The target is a (2Fe-2S) ferredoxin domain-containing protein from a Bacteroidales bacterium.

Target sequence: MIDSEIEITFCMGSSCFSRGNKKTLQAVQKYLGNMGLSAKISIVGSHCLDKCVHGPIIKINNIRYTQVDEFNVIGFIESFLETHLDK

Starting antibody Fv, with heavy (HC) and light (LC) chains each numbered sequentially: VH: EVQLVESGGGLVKPGGSLRLSCAASGFPSNLEQVNWVRQAPGKGLEWVGRINDKDYGAPTDYAAPVKGRFTISRDDSKNTLYLQMNSLKSEDTAVYYCTTKRYFLLQGPLRVYWGQGTLVTVSS VL: QSVLTQPPSVSGAPGQRVTISCTGSSSNIGDGSDVYWYQQLPGTAPKLIIYGNENRQSGVPDRFSASKSGPSASLAITGLQAEDEADYYCQSDDDSTDDPLVFGTGTKVTVL

Here is the predicted structure of the unmutated complex.
């Protein structure tokens, strides 16, 4: 099991987790595998119970990103990593 | 390593008050839903109450025996939950645990975390 | 307040099989809520051993198994060993709602 310092949280409510969120999750999984980060970054679900009103949301640790899709999610992850990991 | 640590227990007289803390350490994000569960000496587990994520207004719910006397709150800047216990009765004597779940989507099963508990004794 | 009914105790010799029943109602286990099983050693917090009715948590030996049928659930321990001596609790929970956690009354397993 992963005890990583970085956690990506996907909202699992029906209004947030649609077919688009599934594609977004698949893009993240592929990215982490290609970058060798699958053991360092955990991916968890949040049960928002349809209380999310502004489209798909992810969090990386406690930082929220809105209007996330399979085309922009990697950019958000890379931006987070650039400012939160030692180089 | 991730862990939950309860604190603030002790001896108190009936009618008194105590505030318990549940400190989360090693978690990358603030906890979402957290439940308080208690266990009287030699007895079983009993749900006390719950607080949910601040993104939903941090709603709370309580078991009937404690409703109106206990209040759960959270301070996400410290990743800490609180249980304020007022008007304590002898039947509130128990070890108090906080517990939370993490739902891993790709890497495996659900994980359930418990603290080691903190003892509250209500006695004259 | 609803509770799940378990026998107060069960016992067996090393190597034997014991089972622990967990009886609820149509308003908890019978409504499709998932059943969890916890092992609690003296002086420690409960440890999850079974989630989602029948799934063993990582690190739990395959001699632990569980099932659910209607308003009832069961935990079985085969090949009973001394370290299995503990209290065992069932618990129902519907992760998709804010319903209260419902715990079983607890069963002490004694290894003779």
């Amino acid at each position: 099991m992963i005890d990583s310092e970085i956690e990506i949280t996907f909202c699992m409510g029906s209004s947030c987790f649609s077919r688009g969120n599934k594609k977004t999750l698949q893009a993240v999984q592929k990215y982490l595998g290609n970058m060798g980060l699958s053991a360092k970054i955990s991916i968890v679900g949040s049960h928002c119970l349809d209380k999310c009103v502004h489209g798909p949301i992810i969090k990386i640790n406690n930082i929220r990103y809105t209007q996330v899709d399979e085309f922009n999610v990697i950019g958000f992850i890379e931006s987070f990593l650039e400012t939160h990991l030692d180089k | 390593e991730v862990q939950l640590v309860e604190s603030g227990g002790g001896l108190v007289k009936p009618g008194g008050s105590l505030r318990l803390s549940c400190a989360a350490s090693g978690f990358p994000s603030n906890l979402e839903q957290v439940n308080w569960v208690r266990q009287a000496p030699g007895k079983g587990l009993e749900w006390v109450g719950r607080i949910n994520d601040k993104d939903y207004g941090a709603p709370t719910d309580y078991a009937a025996p404690v409703k109106g006397r206990f209040t759960i709150s959270r301070d996400d800047s410290k990743n800490t939950l609180y249980l304020q216990m007022n008007s304590l009765k002898s039947e509130d004597t128990a070890v108090y645990y906080c517990t939370t779940k993490r739902y891993f989507l790709l890497q495996g099963p659900l994980r359930v975390y418990w603290g080691q508990g903190t003892l509250v004794t209500v006695s004259s | 307040q609803s509770v799940l009914t378990q026998p107060p105790s069960v016992s067996g010799a090393p190597g034997q099989r014991v089972t622990i029943s967990c009886t609820g109602s149509s308003s908890n286990i019978g409504d499709g809520s998932d059943v969890y099983w916890y092992q609690q050693l003296p002086g420690t917090a409960p440890k999850l051993i079974i989630y989602g009715n029948e799934n063993r948590q990582s690190g739990v030996p395959d001699r632990f198994s569980a099932s659910k049928s209607g308003p009832s659930a069961s935990l079985a321990i085969t090949g009973l060993q001394a370290e299995d001596e503990a209290d065992y609790y069932c618990q129902s929970d519907d992760d998709s709602t804010d319903d209260p956690l419902v715990f079983g009354t607890g069963t002490k397993v004694t290894v003779l």

Every structure and binding outcome here is predicted by computation, and none has been measured.

The first variant combines HC p.Asp55Tyr in CDR-H2 with HC p.Phe104Tyr in CDR-H3. HC Asp55 only grazes target Lys59 and Arg64, while HC Phe104 rests on target Ser42 and Val44. The modelled interaction gets stronger, and this variant becomes the running best. HC Tyr55 lies against target Ile57 and Arg64, HC Tyr104 additionally reaches target Ile2, and HC Asp53 gains a salt bridge to target Arg64. The added aromatic contact probably helps, though neither mutation can be credited alone.

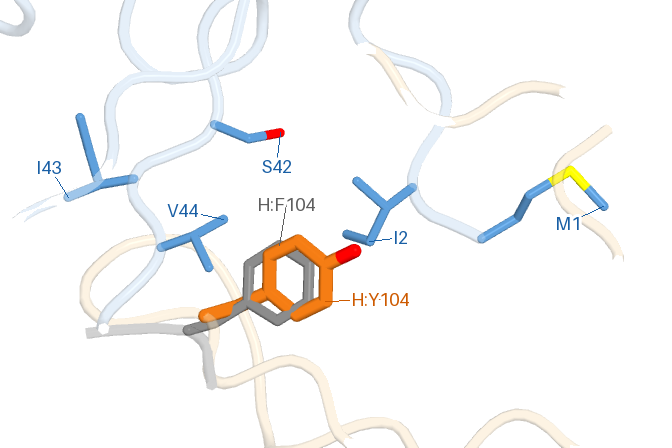
HC p.Phe104Tyr near target Ile2, Ser42 and Val44, with the old side chain gray, the new one orange and target residues blue. Throughout, dashed lines are the polar contacts of just the one model drawn; a bond that most other predictions lack is treated as absent in the text.

Next come HC p.Tyr104Val and HC p.Leu106Val in CDR-H3, with LC p.Asp95Gln in CDR-L3. HC Tyr104 covers target Ile2, Ser42 and Val44; HC Leu106 meets target Leu25, Gln29 and Ile43; and LC Asp95 makes a backbone hydrogen bond with target His47. The combination is predicted to be severely damaging. No reliable bound arrangement emerges, so there are no new contacts to read. Shortening both CDR-H3 side chains may remove too much packing.

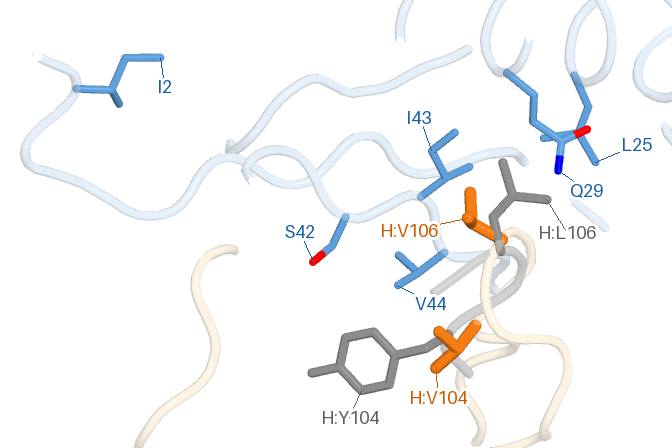
HC p.Tyr104Val and HC p.Leu106Val near target Leu25, Gln29, Ser42, Ile43 and Val44.

Another variant carries HC p.Ser29Lys in CDR-H1, plus HC p.Leu106Gln and HC p.Arg111Glu in CDR-H3. HC Ser29 hydrogen-bonds to target Glu7 and touches Asn61, HC Leu106 sits on target Leu25, Gln29 and Ile43, and HC Arg111 skims target Met1 and Ile2. This design underperforms badly in silico, and its position on the target is again uncertain. Lysine may be too long for the serine's niche, but the cause cannot be assigned to any one mutation.

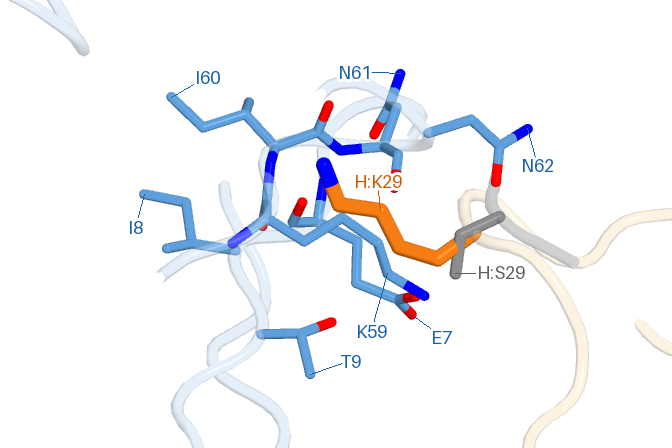
HC p.Ser29Lys near target Glu7, Lys59, Asn61 and Asn62, with the variant laid onto the earlier design's pose.

HC p.Leu105Phe changes a CDR-H3 residue that nestles against target Met12, Ile43, Val44 and Gly45 and pairs its backbone with that of Ile43. The mutation is predicted to be tolerated, without clear gain, and the running best stands. The ring keeps those contacts and reaches target Leu25, while HC Leu106 loses touch with that same residue. One contact may simply be traded for another.

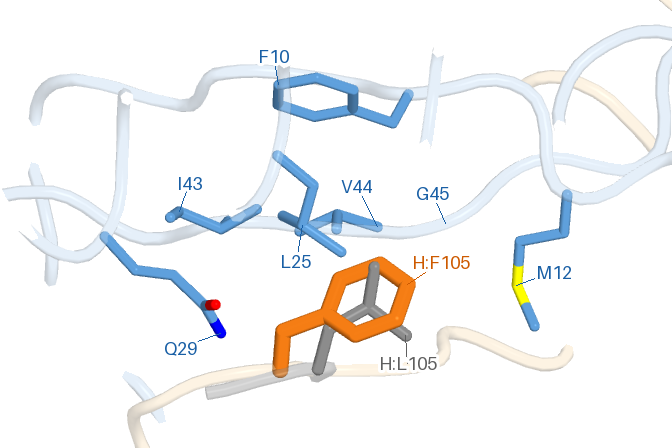
HC p.Leu105Phe near target Met12, Leu25, Ile43, Val44 and Gly45.

HC p.Tyr104Ile and HC p.Leu105Lys together replace the ring on target Ile2, Ser42 and Val44 and the leucine beside target Met12 and Ile43. The modelled interface deteriorates sharply. HC Ile104 hardly reaches the target, and HC Lys105 keeps the backbone bond to target Ile43 but none of the packing. HC Gln107 also loses its hydrogen bonds to the target backbone at Ile41 and Ile43. A charged amine is probably ill suited to this largely nonpolar patch, and the missing ring may add to the cost.

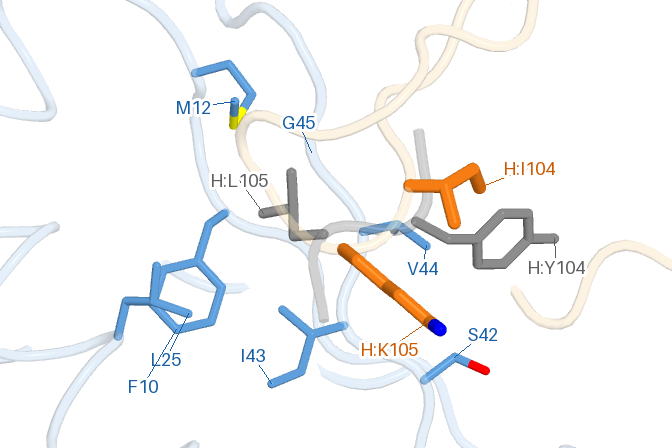
HC p.Tyr104Ile and HC p.Leu105Lys near target Met12, Ser42, Ile43 and Val44.

HC p.Tyr55Phe and HC p.Tyr103Phe each remove a hydroxyl. HC Tyr55 leans on target Ile57 and Arg64, while HC Tyr103, in CDR-H3, touches target Gly45 and His47 and forms a main-chain hydrogen bond with Gly45. The modelled interaction is about as strong as before, and neither mutation is kept. HC Phe55 preserves its contacts, and HC Phe103 holds on to target Gly45 while giving up His47. Both hydroxyls appear dispensable.

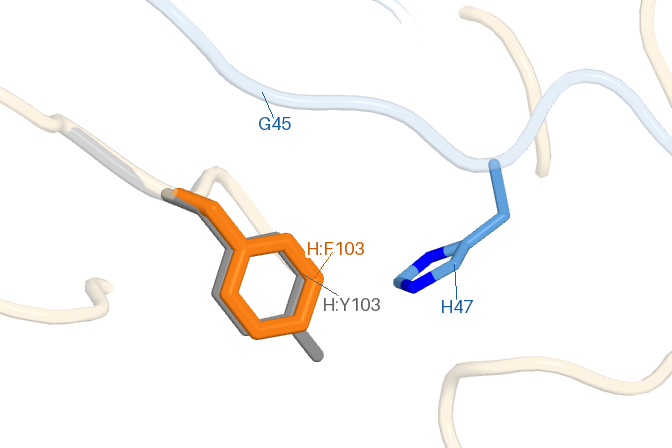
HC p.Tyr103Phe beside target Gly45 and His47.

HC p.Tyr104Leu puts an aliphatic side chain in place of the ring lying on target Ile2, Ser42 and Val44. This is expected to reduce affinity. HC Leu104 merely brushes target Ile43 and Val44, and HC Gln107 loses its bond to the backbone of target Ile43. Because the mutation stands alone, it suggests that hydrophobicity is insufficient here and that a broad, flat ring fits the target strand better.

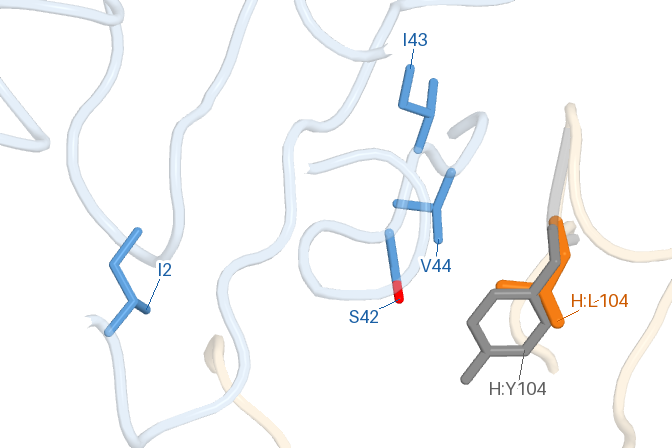
HC p.Tyr104Leu near target Ile2, Ser42, Ile43 and Val44.

The next variant spans CDR-H1, CDR-H2 and CDR-L3 with HC p.Pro28Leu, HC p.Asp53Ser and LC p.Asp95Thr. HC Pro28 sits against target Glu5 and Glu7, HC Asp53 forms a salt bridge with target Arg64, and LC Asp95 contacts target His47. The modelled interaction gets much weaker. HC Leu28 adds a contact with target Ile6, HC Ser53 offers Arg64 only a hydrogen bond, and LC Thr95 retains the backbone bond to His47 without the packing. Losing the charge pair or the proline's rigidity could matter, but the contacts alone hardly explain so large a drop.

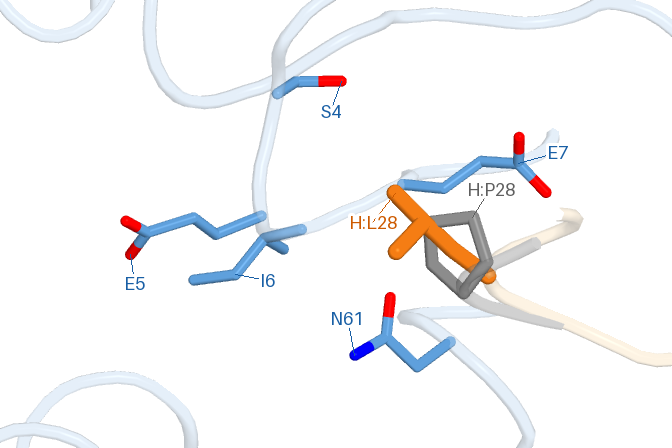
HC p.Pro28Leu near target Glu5, Ile6 and Glu7.

HC p.Gln33Leu alters a CDR-H1 residue with no persistent target contact. Predicted affinity is essentially unchanged, and the mutation is set aside. The leucine finds no partner either, so its extra hydrophobicity presumably has nothing on the target to act on.

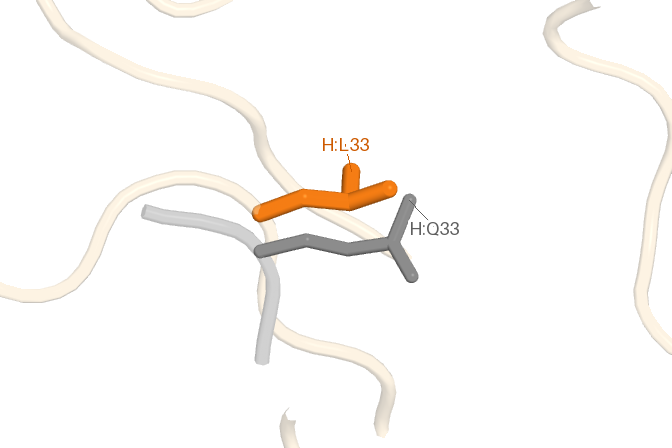
HC p.Gln33Leu, with no target residue close enough to be drawn.

HC p.Asn30His in CDR-H1 is paired with HC p.Tyr56Arg in CDR-H2. HC Asn30 makes a backbone hydrogen bond with target Asn62. HC Tyr56 lies along target Cys48, Leu49 and Lys51 and bonds to the Cys48 backbone. The pair underperforms in silico. HC His30 engages target Asn62 more extensively, but HC Arg56 only skirts target His47 and Asp50. HC Asp53 also loses its salt bridge to target Arg64, and HC Tyr55 leaves target Ile57. A wider disturbance of CDR-H2, perhaps from placing a positive charge near target Lys51, may be responsible.

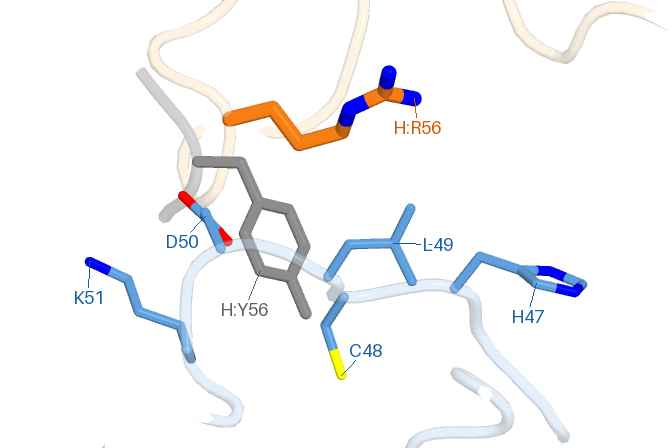
HC p.Tyr56Arg near target His47, Cys48, Leu49, Asp50 and Lys51.

HC p.Asn52Arg in CDR-H2 now joins HC p.Leu106Gln and HC p.Pro109Glu in CDR-H3. HC Asn52 scarcely reaches target Leu49, HC Leu106 contacts target Leu25, Gln29 and Ile43, and HC Pro109 has no lasting partner. The modelled interface improves, and all three mutations enter the running best. HC Arg52 settles against target Leu49, HC Gln106 keeps only target Ile43, and HC Glu109 remains out of contact. HC Asn30 gains a backbone bond with target Lys59 and HC Glu32 gains packing on target Thr9 and Ser46, although HC Gln107 loses its bonds to the target backbone. Arginine's reach and a slight reseating of the loops may explain the gain. HC p.Leu106Gln also appeared in an earlier variant that fared badly, so it cannot be judged apart from its companions.

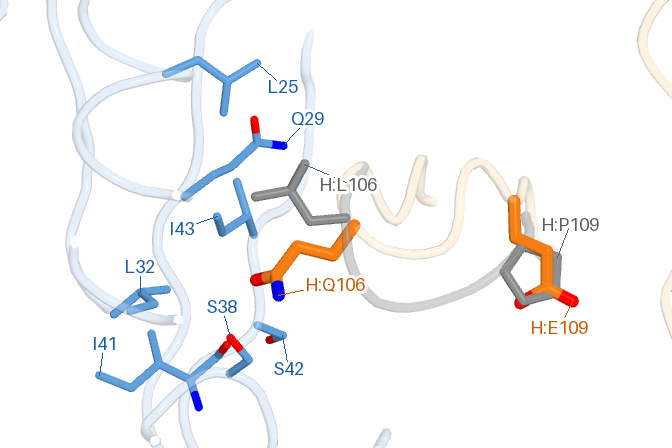
HC p.Leu106Gln and HC p.Pro109Glu, with target Leu25, Gln29, Ile41 and Ile43.

On this background come HC p.Glu32Asn in CDR-H1, HC p.Tyr55Leu and HC p.Gln106Thr. HC Glu32 forms salt bridges with target Lys59 and Arg64 and touches Thr9 and Ser46. HC Tyr55 rests on target Ile57 and Arg64, and HC Gln106 on target Ile43. The set is predicted to be damaging. HC Asn32 retains only target Ser46, HC Leu55 keeps the tyrosine's partners, and HC Thr106 is almost out of reach. The bridge from HC Asp53 to target Arg64 disappears too, making lost charge pairing a plausible cause.

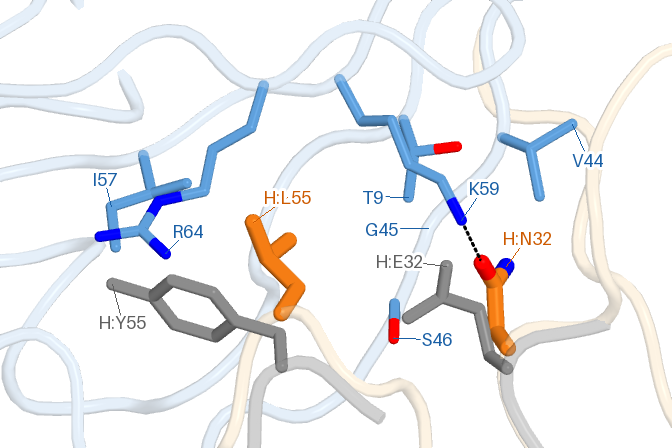
HC p.Glu32Asn and HC p.Tyr55Leu near target Thr9, Ser46, Ile57, Lys59 and Arg64.

HC p.Tyr56Asp removes a ring that now rests on target Cys48. In silico, the variant performs on a par with the running best and is not adopted. HC Asp56 makes only glancing contact with target Lys51. The ring seems to contribute little in this background, or a weak attraction to the lysine makes up for it.

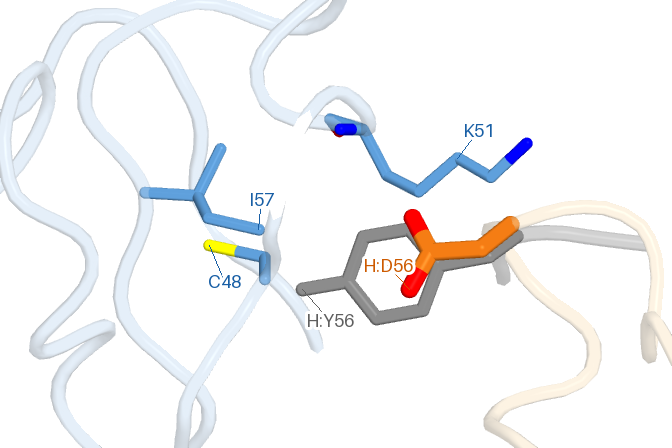
HC p.Tyr56Asp near target Cys48, Lys51 and Ile57.

HC p.Tyr55Glu, HC p.Leu105Phe and HC p.Gln106Leu arrive together. HC Tyr55 touches target Ile57 and Arg64; HC Leu105 contacts target Met12, Leu25 and Ile43 through Gly45; and HC Gln106 touches target Ile43. No appreciable change in affinity is expected, and the running best remains. HC Glu55 keeps its packing and adds a salt bridge to target Arg64, HC Phe105 preserves the leucine's contacts, and HC Leu106 meets target Ser38 and Ile43. LC Asp98 also pairs with target Lys51. The new salt bridges bring no net benefit, perhaps because removing water from charged groups is costly.

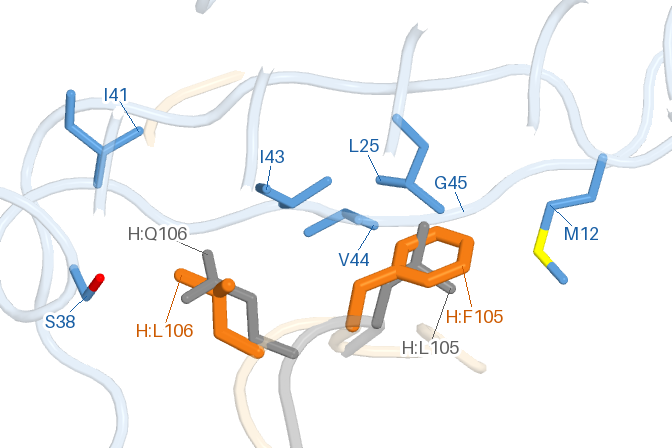
HC p.Leu105Phe and HC p.Gln106Leu near target Met12, Leu25, Ser38 and Ile43.

HC p.Tyr56Glu and HC p.Tyr104Lys exchange rings for charges, where HC Tyr56 touches target Cys48 and HC Tyr104 touches target Val44. The modelled interaction gets weaker. HC Glu56 moves onto target Lys51, while HC Lys104 makes only faint contact with target Ser42 through Val44. Since an acid is tolerated at HC 56 and leucine alone is unfavorable at HC 104, losing the latter ring is the likelier cause.

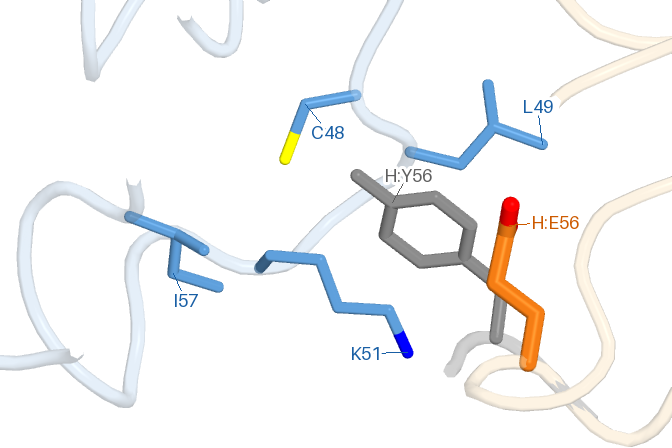
HC p.Tyr56Glu near target Cys48, Leu49 and Lys51.

HC p.Leu105Phe returns alone, now in the background containing HC Arg52, Gln106 and Glu109. The leucine contacts target Met12, Leu25, Ile43, Val44 and Gly45. The mutation is expected to enhance affinity, and it joins the running best. HC Phe105 has the same partners and the same backbone bond to target Ile43, while HC Tyr103 gains packing on target Met12, HC Gln106 on target Ser42, and HC Ser29 on target Glu7. The larger ring may fill the patch more fully. Both variants in which it brought no gain had leucine at HC 106, so the benefit may depend on that neighbor.

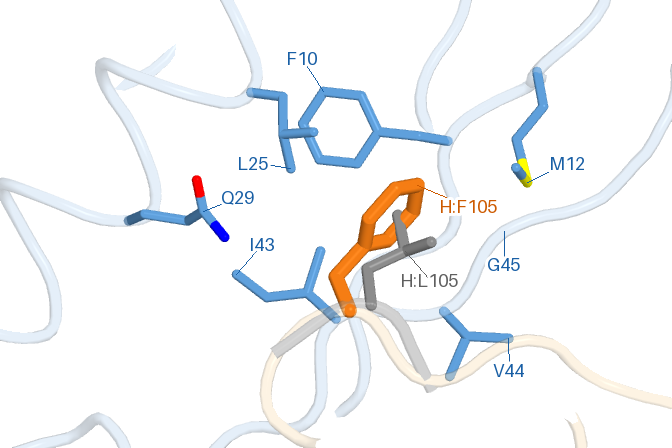
HC p.Leu105Phe near target Phe10, Met12, Leu25, Ile43 and Val44.

HC p.Tyr103Phe is tested by itself, at a residue that touches target Met12 and shares a main-chain bond with target Gly45. The modelled interface holds steady, and the tyrosine stays. Phenylalanine reproduces both interactions, again suggesting that the hydroxyl adds little.

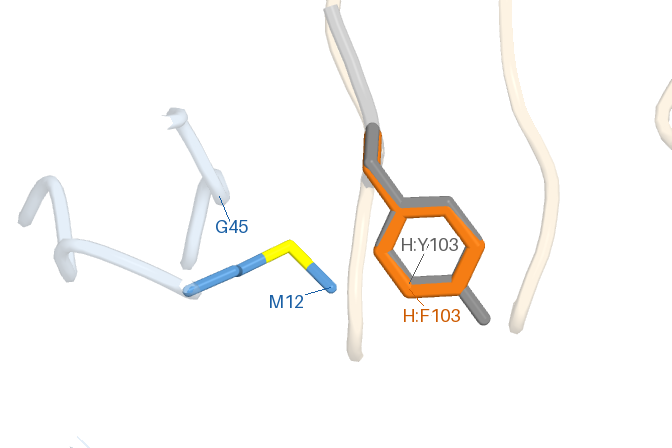
HC p.Tyr103Phe beside target Met12 and Gly45.

HC p.Tyr103Asn is combined with HC p.Gln106Tyr. HC Tyr103 engages target Met12 and Gly45, and HC Gln106 now hydrogen-bonds to the target backbone at Ser38, Ile41 and Ile43 while resting on Ser42 and Ile43. The variant falls far behind the running best in silico. HC Asn103 keeps the bond to target Gly45 but leaves Met12. HC Tyr106 contacts target Gln29, Ser38 and Ile43 without the glutamine's hydrogen bonds. Both losses probably contribute, though their shares are unknown.

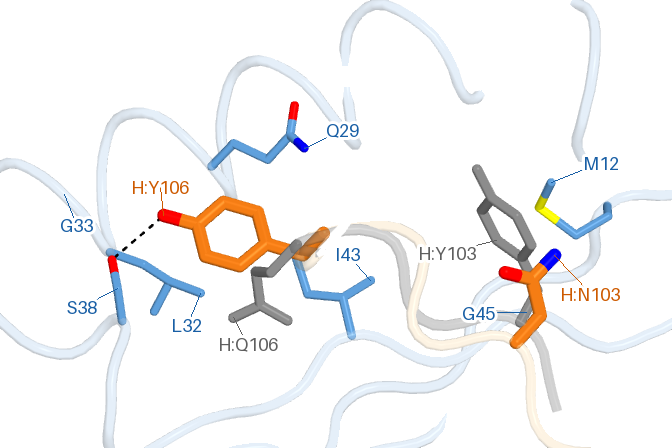
HC p.Tyr103Asn and HC p.Gln106Tyr near target Met12, Gln29, Ser38, Ile43 and Gly45.

The best design overall carries HC p.Asn52Arg, p.Asp55Tyr, p.Phe104Tyr, p.Leu105Phe, p.Leu106Gln and p.Pro109Glu, with LC unchanged. It greatly outperforms the starting design in silico, although confidence in its predicted interface is only moderate.

Final sequence: VH: EVQLVESGGGLVKPGGSLRLSCAASGFPSNLEQVNWVRQAPGKGLEWVGRIRDKYYGAPTDYAAPVKGRFTISRDDSKNTLYLQMNSLKSEDTAVYYCTTKRYYFQQGELRVYWGQGTLVTVSS VL: QSVLTQPPSVSGAPGQRVTISCTGSSSNIGDGSDVYWYQQLPGTAPKLIIYGNENRQSGVPDRFSASKSGPSASLAITGLQAEDEADYYCQSDDDSTDDPLVFGTGTKVTVL

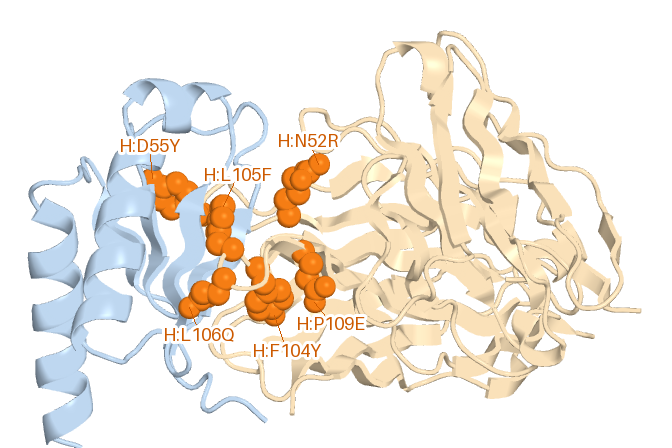
The whole final complex, with the target pale blue, the binder pale orange and side chains that differ from the start as orange spheres.

For this target, the predictions favor a CDR-H3 that pairs its backbone with target Ile43 and Gly45 and covers the nearby nonpolar surface. The clearest preferences are an aromatic ring at HC 104, over target Val44, and a large hydrophobic residue at HC 105, against target Met12 and Leu25. Phenylalanine does best at HC 105 alongside glutamine at HC 106, whose amide can bond to the target backbone. Either tyrosine or phenylalanine serves at HC 103.

Around this core, the favored designs keep acids at HC 32 and HC 53 facing target Lys59 and Arg64, with HC Ser29 and HC Arg102 meeting target Glu7. They also have a side chain long enough to reach target Ile57 at HC 55, and arginine against target Leu49 at HC 52, though these positions are never varied alone. HC 33 and HC 56 each accept a substitution without benefit. The predictions argue against aliphatic or charged residues at HC 104 and, less firmly because the mutations come in groups, against lysine at HC 105, a small polar residue at HC 103, and neutralizing the acids that face the target's basic patch.